# A nanobody against an archaeal JAB domain protein

The target was a JAB domain-containing protein from Archaea.

Target sequence: MRRREVVVNRSVIRSILDYAKACHPKEGILLLKGSLSKNRITVNEVEIPPLAVHGFGFSNFPLHMLPLDFSVVGTAHSHPSGVLRPSITDLNKFYGRIMIIAAYPYRSEENVAVFDREGRLIEYEVVSDV

Starting nanobody, numbered sequentially along the chain: QVQLVESGGGSVQAGGSLRLSCAASGKTSDLRAMGWFRQAPGKEREGVAALNLRVLAKYYADSVKGRFTVSLDNAKNTVYLQMNSLKPEDTALYYCAATTDAEWKLDDDGLFDYWGQGTQVTVSA

All structures and outcomes described here were predicted by computation rather than measured.

## CDR2 along the target strand

The first trial changed binder Leu56, in CDR2, to Gly. The leucine lay against target Leu121, Ile122 and Glu123, and its backbone was hydrogen-bonded to that of target Tyr124. The replacement was predicted to destabilize binding, so the starting design remained the current lead. Glycine kept the backbone bond but lost the side-chain packing, which probably helped seat the loop in this design.

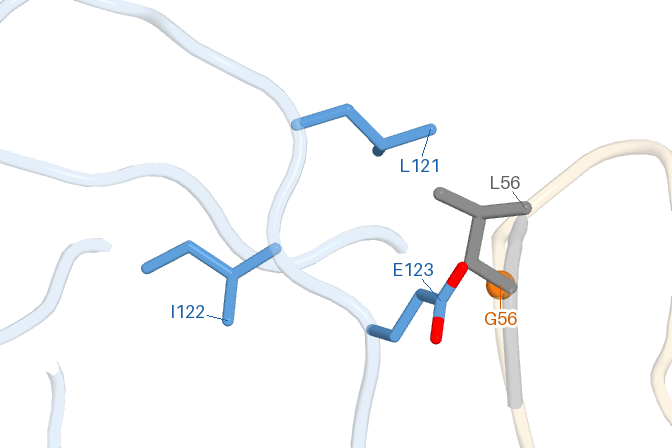
Binder Leu56 to Gly beside target Leu121, Ile122 and Glu123, with the old side chain gray, the new residue orange and the target blue. These views use one predicted model apiece and draw its polar contacts as dashes; only those that persist from model to model count as bonds in the text.

The second trial combined binder Arg32 to Asn, Lys58 to Gln and Tyr59 to Ser. Arg32, in CDR1, formed a salt bridge with target Glu110. Lys58 formed another with target Glu123 and bonded backbone to backbone with target Tyr124 and Val126, while Tyr59 hydrogen-bonded to target Glu109 and rested against it and Val126. On this target, the prediction was a probable impairment, and a large one. The nanobody could no longer be placed reliably. Removing positive charge opposite an acidic surface may have contributed, but no single replacement could be blamed.

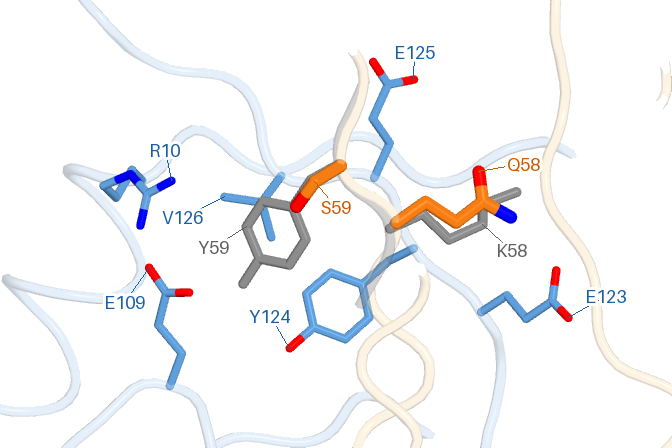
Binder Lys58 to Gln and Tyr59 to Ser, laid onto the earlier pose near target Glu109, Glu123, Tyr124 and Val126.

The third trial changed binder Arg54 to Glu and Ala57 to Thr. The arginine touched target Glu110, and the alanine sat against target Tyr124. Predicted binding deteriorated sharply versus the current lead. Again no dependable arrangement of the complex emerged. A carboxylate near Glu110 could have been repelled, or the branched threonine could have crowded Tyr124; the trial did not separate these possibilities.

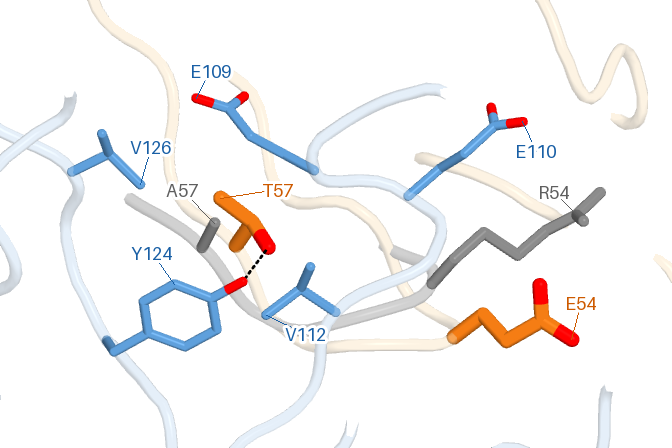
Binder Arg54 to Glu and Ala57 to Thr near target Glu109, Glu110 and Tyr124.

## The acidic loop at target Glu109 and Glu110

The fourth trial paired binder Tyr59 to Leu with Ala102 to Asn. The tyrosine spanned target Glu109 and Val126, whereas the alanine, in CDR3, only grazed target Glu110. The computed verdict was that the pair destabilized binding. Leu59 lost the tyrosine's contacts and merely brushed target Arg10, Asn102 stayed peripheral, and binder Val55 gained contact with target Tyr124. The loss at position 59 seemed the likelier cause, though it was not isolated.

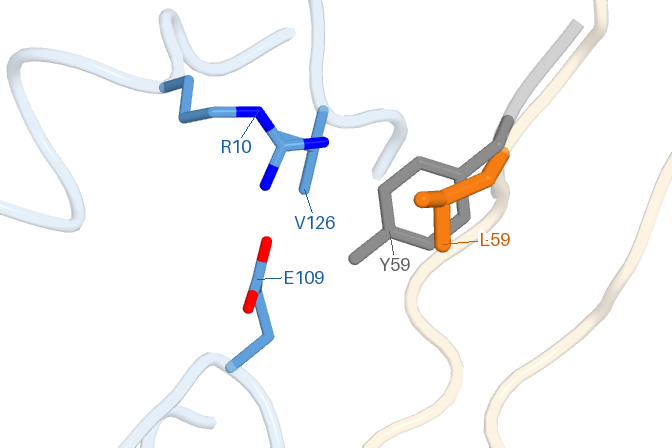
Binder Tyr59 to Leu among target Arg10, Glu109 and Val126.

The fifth trial changed only binder Arg32, the salt-bridge partner of target Glu110, to Tyr. The model indicated a probable, severe impairment on the target. Tyrosine made just a glancing contact with Glu110. A neutral ring cannot form an ion pair, which suggested that this site favored a flexible, positively charged side chain.

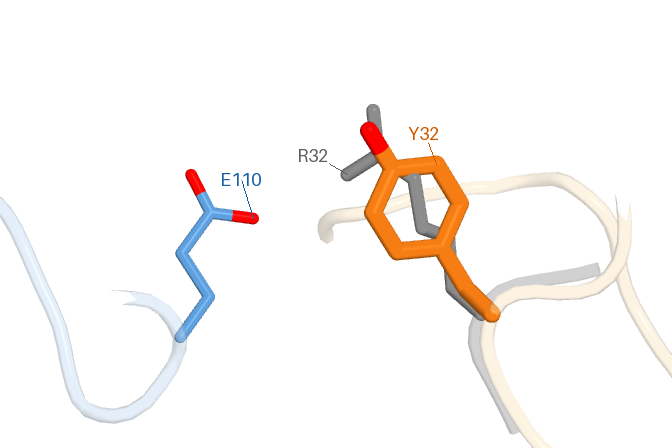
Binder Arg32 to Tyr beside target Glu110.

The sixth trial changed binder Tyr59, with its ring against target Glu109 and Val126, to Gln. Modelled binding fell far below that of the current lead. Glutamine hydrogen-bonded to target Arg10 but engaged neither former partner. A polar group alone was apparently no substitute for a broad ring carrying a hydroxyl.

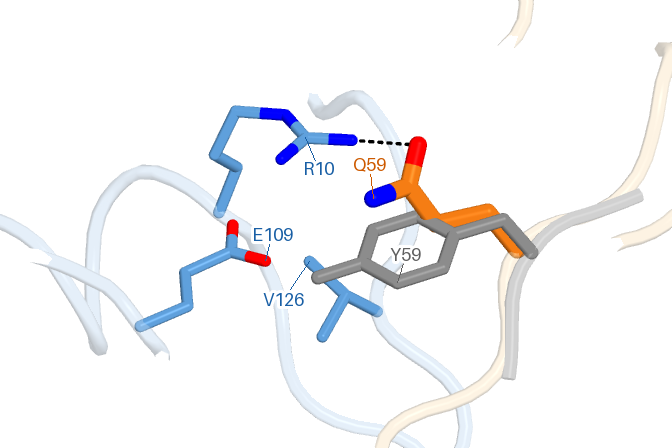
Binder Tyr59 to Gln among target Arg10, Glu109 and Val126.

The seventh trial changed binder Leu51 to Ile and Asn52 to Tyr. The old residues lightly touched target Glu123 and Glu110, respectively. The pair was predicted to stabilize binding, and the variant became the current lead. Tyr52 lay against target Glu109 and Glu110 and hydrogen-bonded to Glu109, while binder Ala102 settled against Glu110. Ile51 had no persistent target contact. The tyrosine's longer reach offered a plausible explanation, although neither replacement was tried alone.

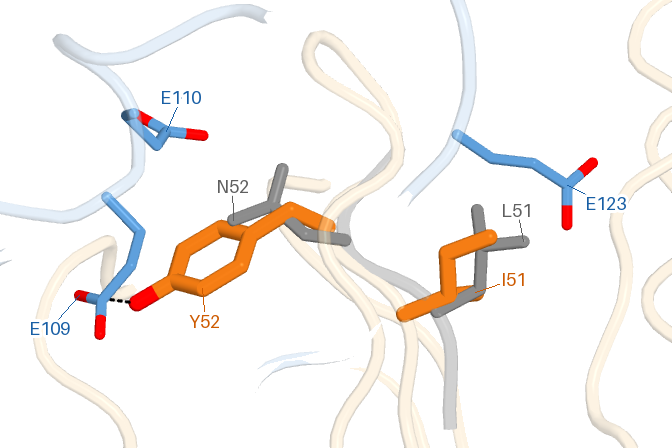
Binder Asn52 to Tyr and Leu51 to Ile near target Glu109, Glu110 and Glu123.

The eighth trial changed binder Tyr59 to Ala. In the current lead, this tyrosine hydrogen-bonded to target Arg10 as well as Glu109, and still met Val126. The prediction pointed to a large impairment on the target. Alanine made no lasting contact, and a new salt bridge between binder Arg54 and target Glu110 did not compensate. A methyl group was probably too short to fill the ring's place.

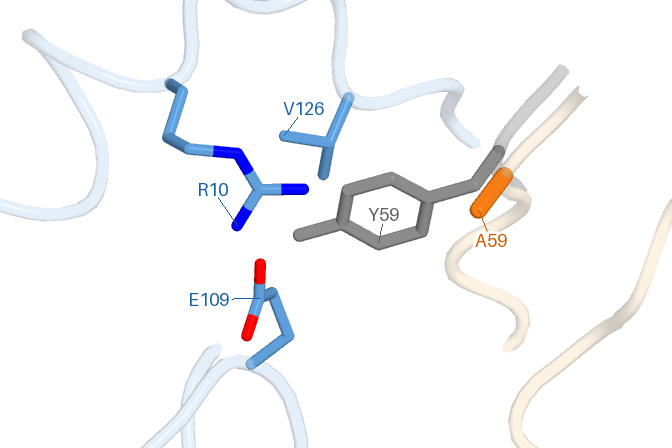
Binder Tyr59 to Ala among target Arg10, Glu109 and Val126.

## The binder loops between target Arg107 and Tyr124

The ninth trial changed binder Ala57 to Gly and Glu103 to Asp. The alanine rested on target Tyr124, and the glutamate skimmed target Arg107 and Ser108. Predicted binding held about steady versus the current lead, which was retained. Gly57 only grazed Tyr124, and Asp103 only Ser108. Binder Tyr52 lost its packing against target Glu109, while the backbone of binder Leu72 gained a hydrogen bond to target Glu123. Small losses and gains may have cancelled.

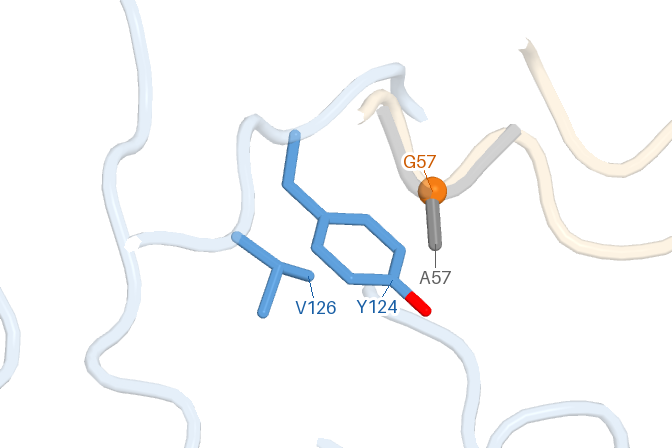
Binder Ala57 to Gly beside target Tyr124 and Val126.

The tenth trial combined binder Arg32 to Lys, Val55 to Ser and Ala102 to Lys. Each old residue touched target Glu110, the arginine with a salt bridge, and the valine also met target Val112. The computed verdict was stabilizing for binding, and these replacements entered the current lead.

Ser55 hydrogen-bonded to the backbone of target Glu109 and fitted against Glu110 and Ala113. The backbone of Lys102 bonded to target Ser108, and both lysines touched Glu110, though without a salt bridge. Elsewhere, binder Ile51 reached target Glu123, and binder Arg54 met target Leu84 and bonded to the backbone of Gly82. A small hydroxyl side chain can satisfy backbone groups that valine cannot, and may have let the loop sit closer, but the gain belonged to the combination.

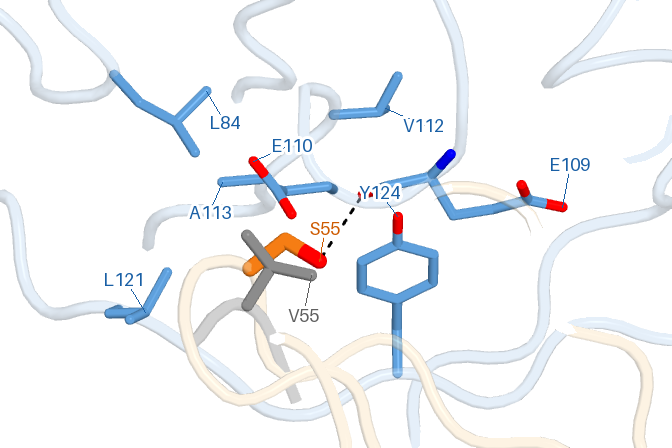
Binder Val55 to Ser near target Glu109, Glu110, Val112 and Ala113.

The eleventh trial changed binder Tyr52 to Asn, Ser55 to Thr and Asp107 to Ser. Tyr52 covered target Glu109 and Glu110, Ser55 held the Glu109 backbone, and Asp107 had no regular target partner. On the target, this was modelled as a probable impairment. Asn52 hydrogen-bonded to Glu110 but lacked the ring's packing. Thr55 kept only its contact with Glu110, and binder Arg54 lost target Gly82, Leu84 and Glu110. The missing ring, threonine's extra methyl group, or both may have unseated the loop.

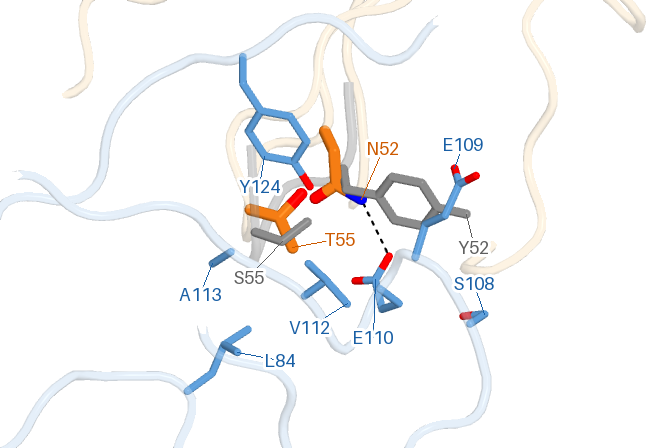
Binder Ser55 to Thr and Tyr52 to Asn near target Leu84, Glu109, Glu110 and Ala113.

## The strand around target Glu123 to Val126

The twelfth trial repeated binder Leu56 to Gly in the current lead, where leucine still lay against target Leu121, Ile122 and Glu123. Computed binding held roughly steady, and the leucine was kept. Glycine again preserved the backbone bond to target Tyr124, and binder Lys58 gained contact with target Glu125. Contacts acquired since the first trial may have made the leucine's packing dispensable, so that the same replacement cost less in its new surroundings.

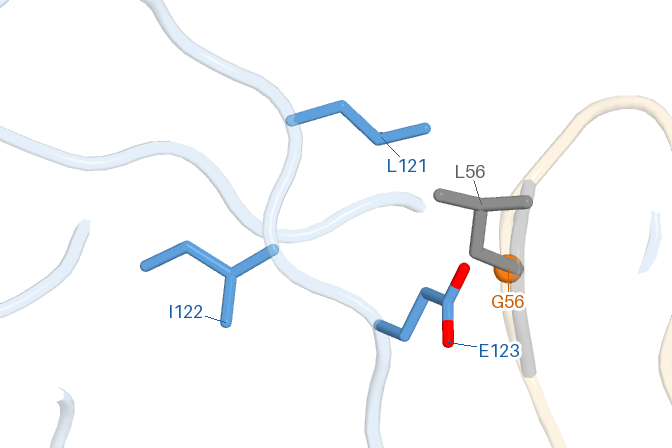
Binder Leu56 to Gly beside target Leu121, Ile122 and Glu123.

The thirteenth trial changed binder Ile51 to Ser, Arg54 to Lys and Tyr59 to Arg. On the target, Ile51 touched Glu123; Arg54 engaged Gly82, Leu84 and Glu110; and Tyr59 spanned Glu109 and Val126. The set was predicted to be strongly destabilizing for binding. Ser51 lost contact, Lys54 retained only Leu84, and binder Lys58 lost its packing against target Tyr124. Arg59 formed a salt bridge with Glu109 but lay close to target Arg10. Repulsion there may have added to the losses, since this acidic patch had a basic neighbor.

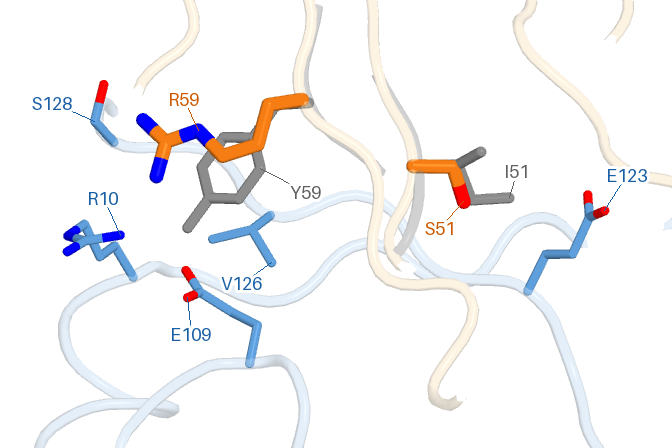
Binder Tyr59 to Arg and Ile51 to Ser near target Arg10, Glu109, Glu123 and Val126.

The fourteenth trial changed binder Leu56 to Pro and Tyr59 to Asn. Leu56 paired its backbone with target Tyr124, while Tyr59 held target Glu109 and Val126. A major impairment on the target was computed as probable. No trustworthy binding geometry was found. Proline lacks an amide hydrogen and restricts the backbone, so it may have disrupted strand pairing, but losing the tyrosine could also have accounted for the result.

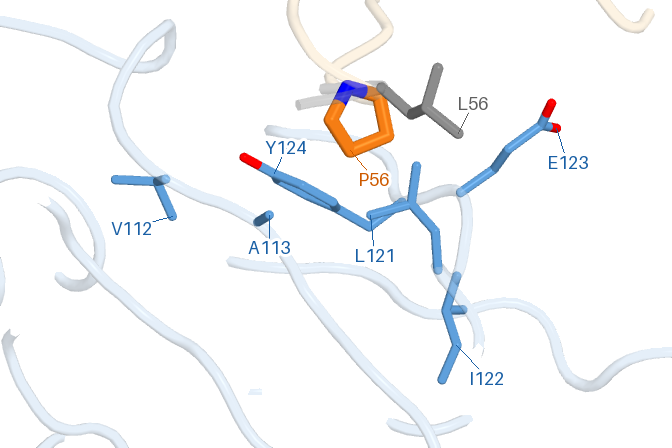
Binder Leu56 to Pro near target Leu121, Ile122, Glu123 and Tyr124.

## CDR3 beside target Ser108

The fifteenth trial combined binder Ile51 to His, Tyr59 to Gln and Lys102 to Tyr. The old residues contacted, in turn, target Glu123, Glu109 and Val126, and Ser108 and Glu110. Binding was predicted to deteriorate versus the current lead. His51 hydrogen-bonded to Glu123 and Gln59 to target Arg10. Tyr102 kept the backbone bond to Ser108 and lay against target Arg107, Glu110 and Asn111. Binder Lys65 gained a salt bridge with target Glu125, and the backbone of binder Arg54 a bond to Glu110. These additions were probably outweighed by the loss of the Tyr59 ring and of binder Lys58's packing against target Glu123 and Tyr124.

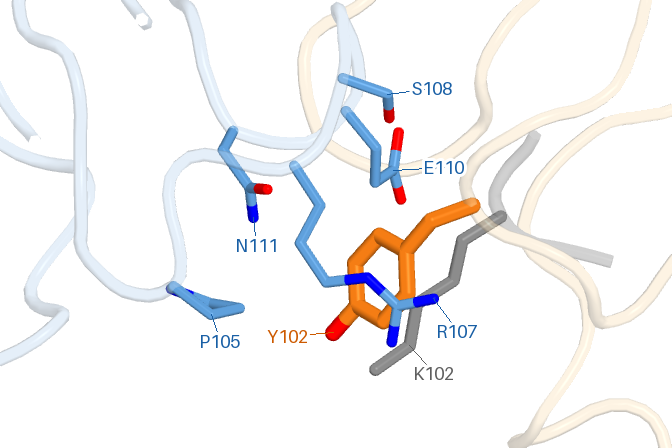
Binder Lys102 to Tyr near target Arg107, Ser108, Glu110 and Asn111.

The sixteenth trial changed only binder Lys102 to Gly. The lysine leaned on target Glu110 and bonded through its backbone to target Ser108. The predicted effect was stabilizing for binding, and the variant became the current lead. Glycine kept the Ser108 bond but not the Glu110 contact, while binder Ile51 and Arg54 lost contact with target Glu123 and Glu110, respectively. These losses did not explain the gain; a more flexible backbone may have made the bond with less strain.

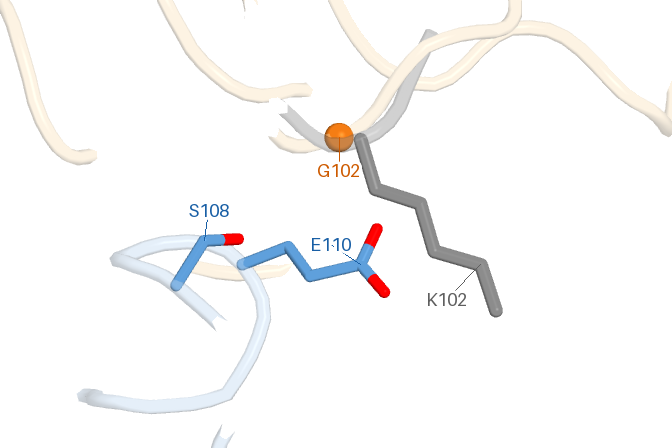
Binder Lys102 to Gly beside target Ser108 and Glu110.

## The interface as a whole

The best design carried Arg32 to Lys, Leu51 to Ile, Asn52 to Tyr, Val55 to Ser and Ala102 to Gly. It was predicted to bind far better than the starting nanobody, with a confidently modelled interface in which Lys32 formed a salt bridge with target Glu110.

Final sequence: QVQLVESGGGSVQAGGSLRLSCAASGKTSDLKAMGWFRQAPGKEREGVAAIYLRSLAKYYADSVKGRFTVSLDNAKNTVYLQMNSLKPEDTALYYCAATTDGEWKLDDDGLFDYWGQGTQVTVSA

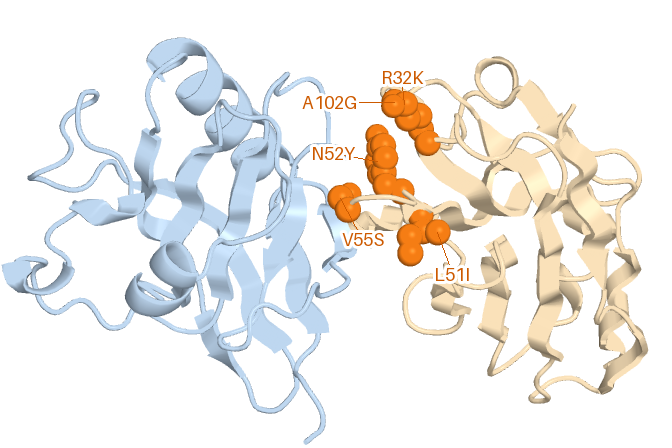
The final complex, with the target pale blue, the binder pale orange and side chains that differ from the start as orange spheres.

The predictions favored a binder that paired with the target strand while holding the neighboring acidic loop. Along the strand, binder positions 56 and 58 supplied backbone hydrogen bonds to target Tyr124 and Val126, with Lys58 facing target Glu123 and framework Tyr60 against target Glu125. The clearest preference was for tyrosine at binder position 59, since every variant lacking it fared worse. The side chain of binder Leu56 mattered at first but was later dispensable.

At the acidic loop, the favored binders had a positive residue at 32 and glycine rather than lysine at 102. They also had tyrosine at 52, serine at 55 and an arginine at 54 reaching target Gly82 and Leu84, although that evidence came from combined replacements. The predictions argued against tyrosine at 32 and any of the tested substitutes at 59, and more tentatively against glutamate at 54, threonine at 55, proline at 56 and positive charge beside target Arg10.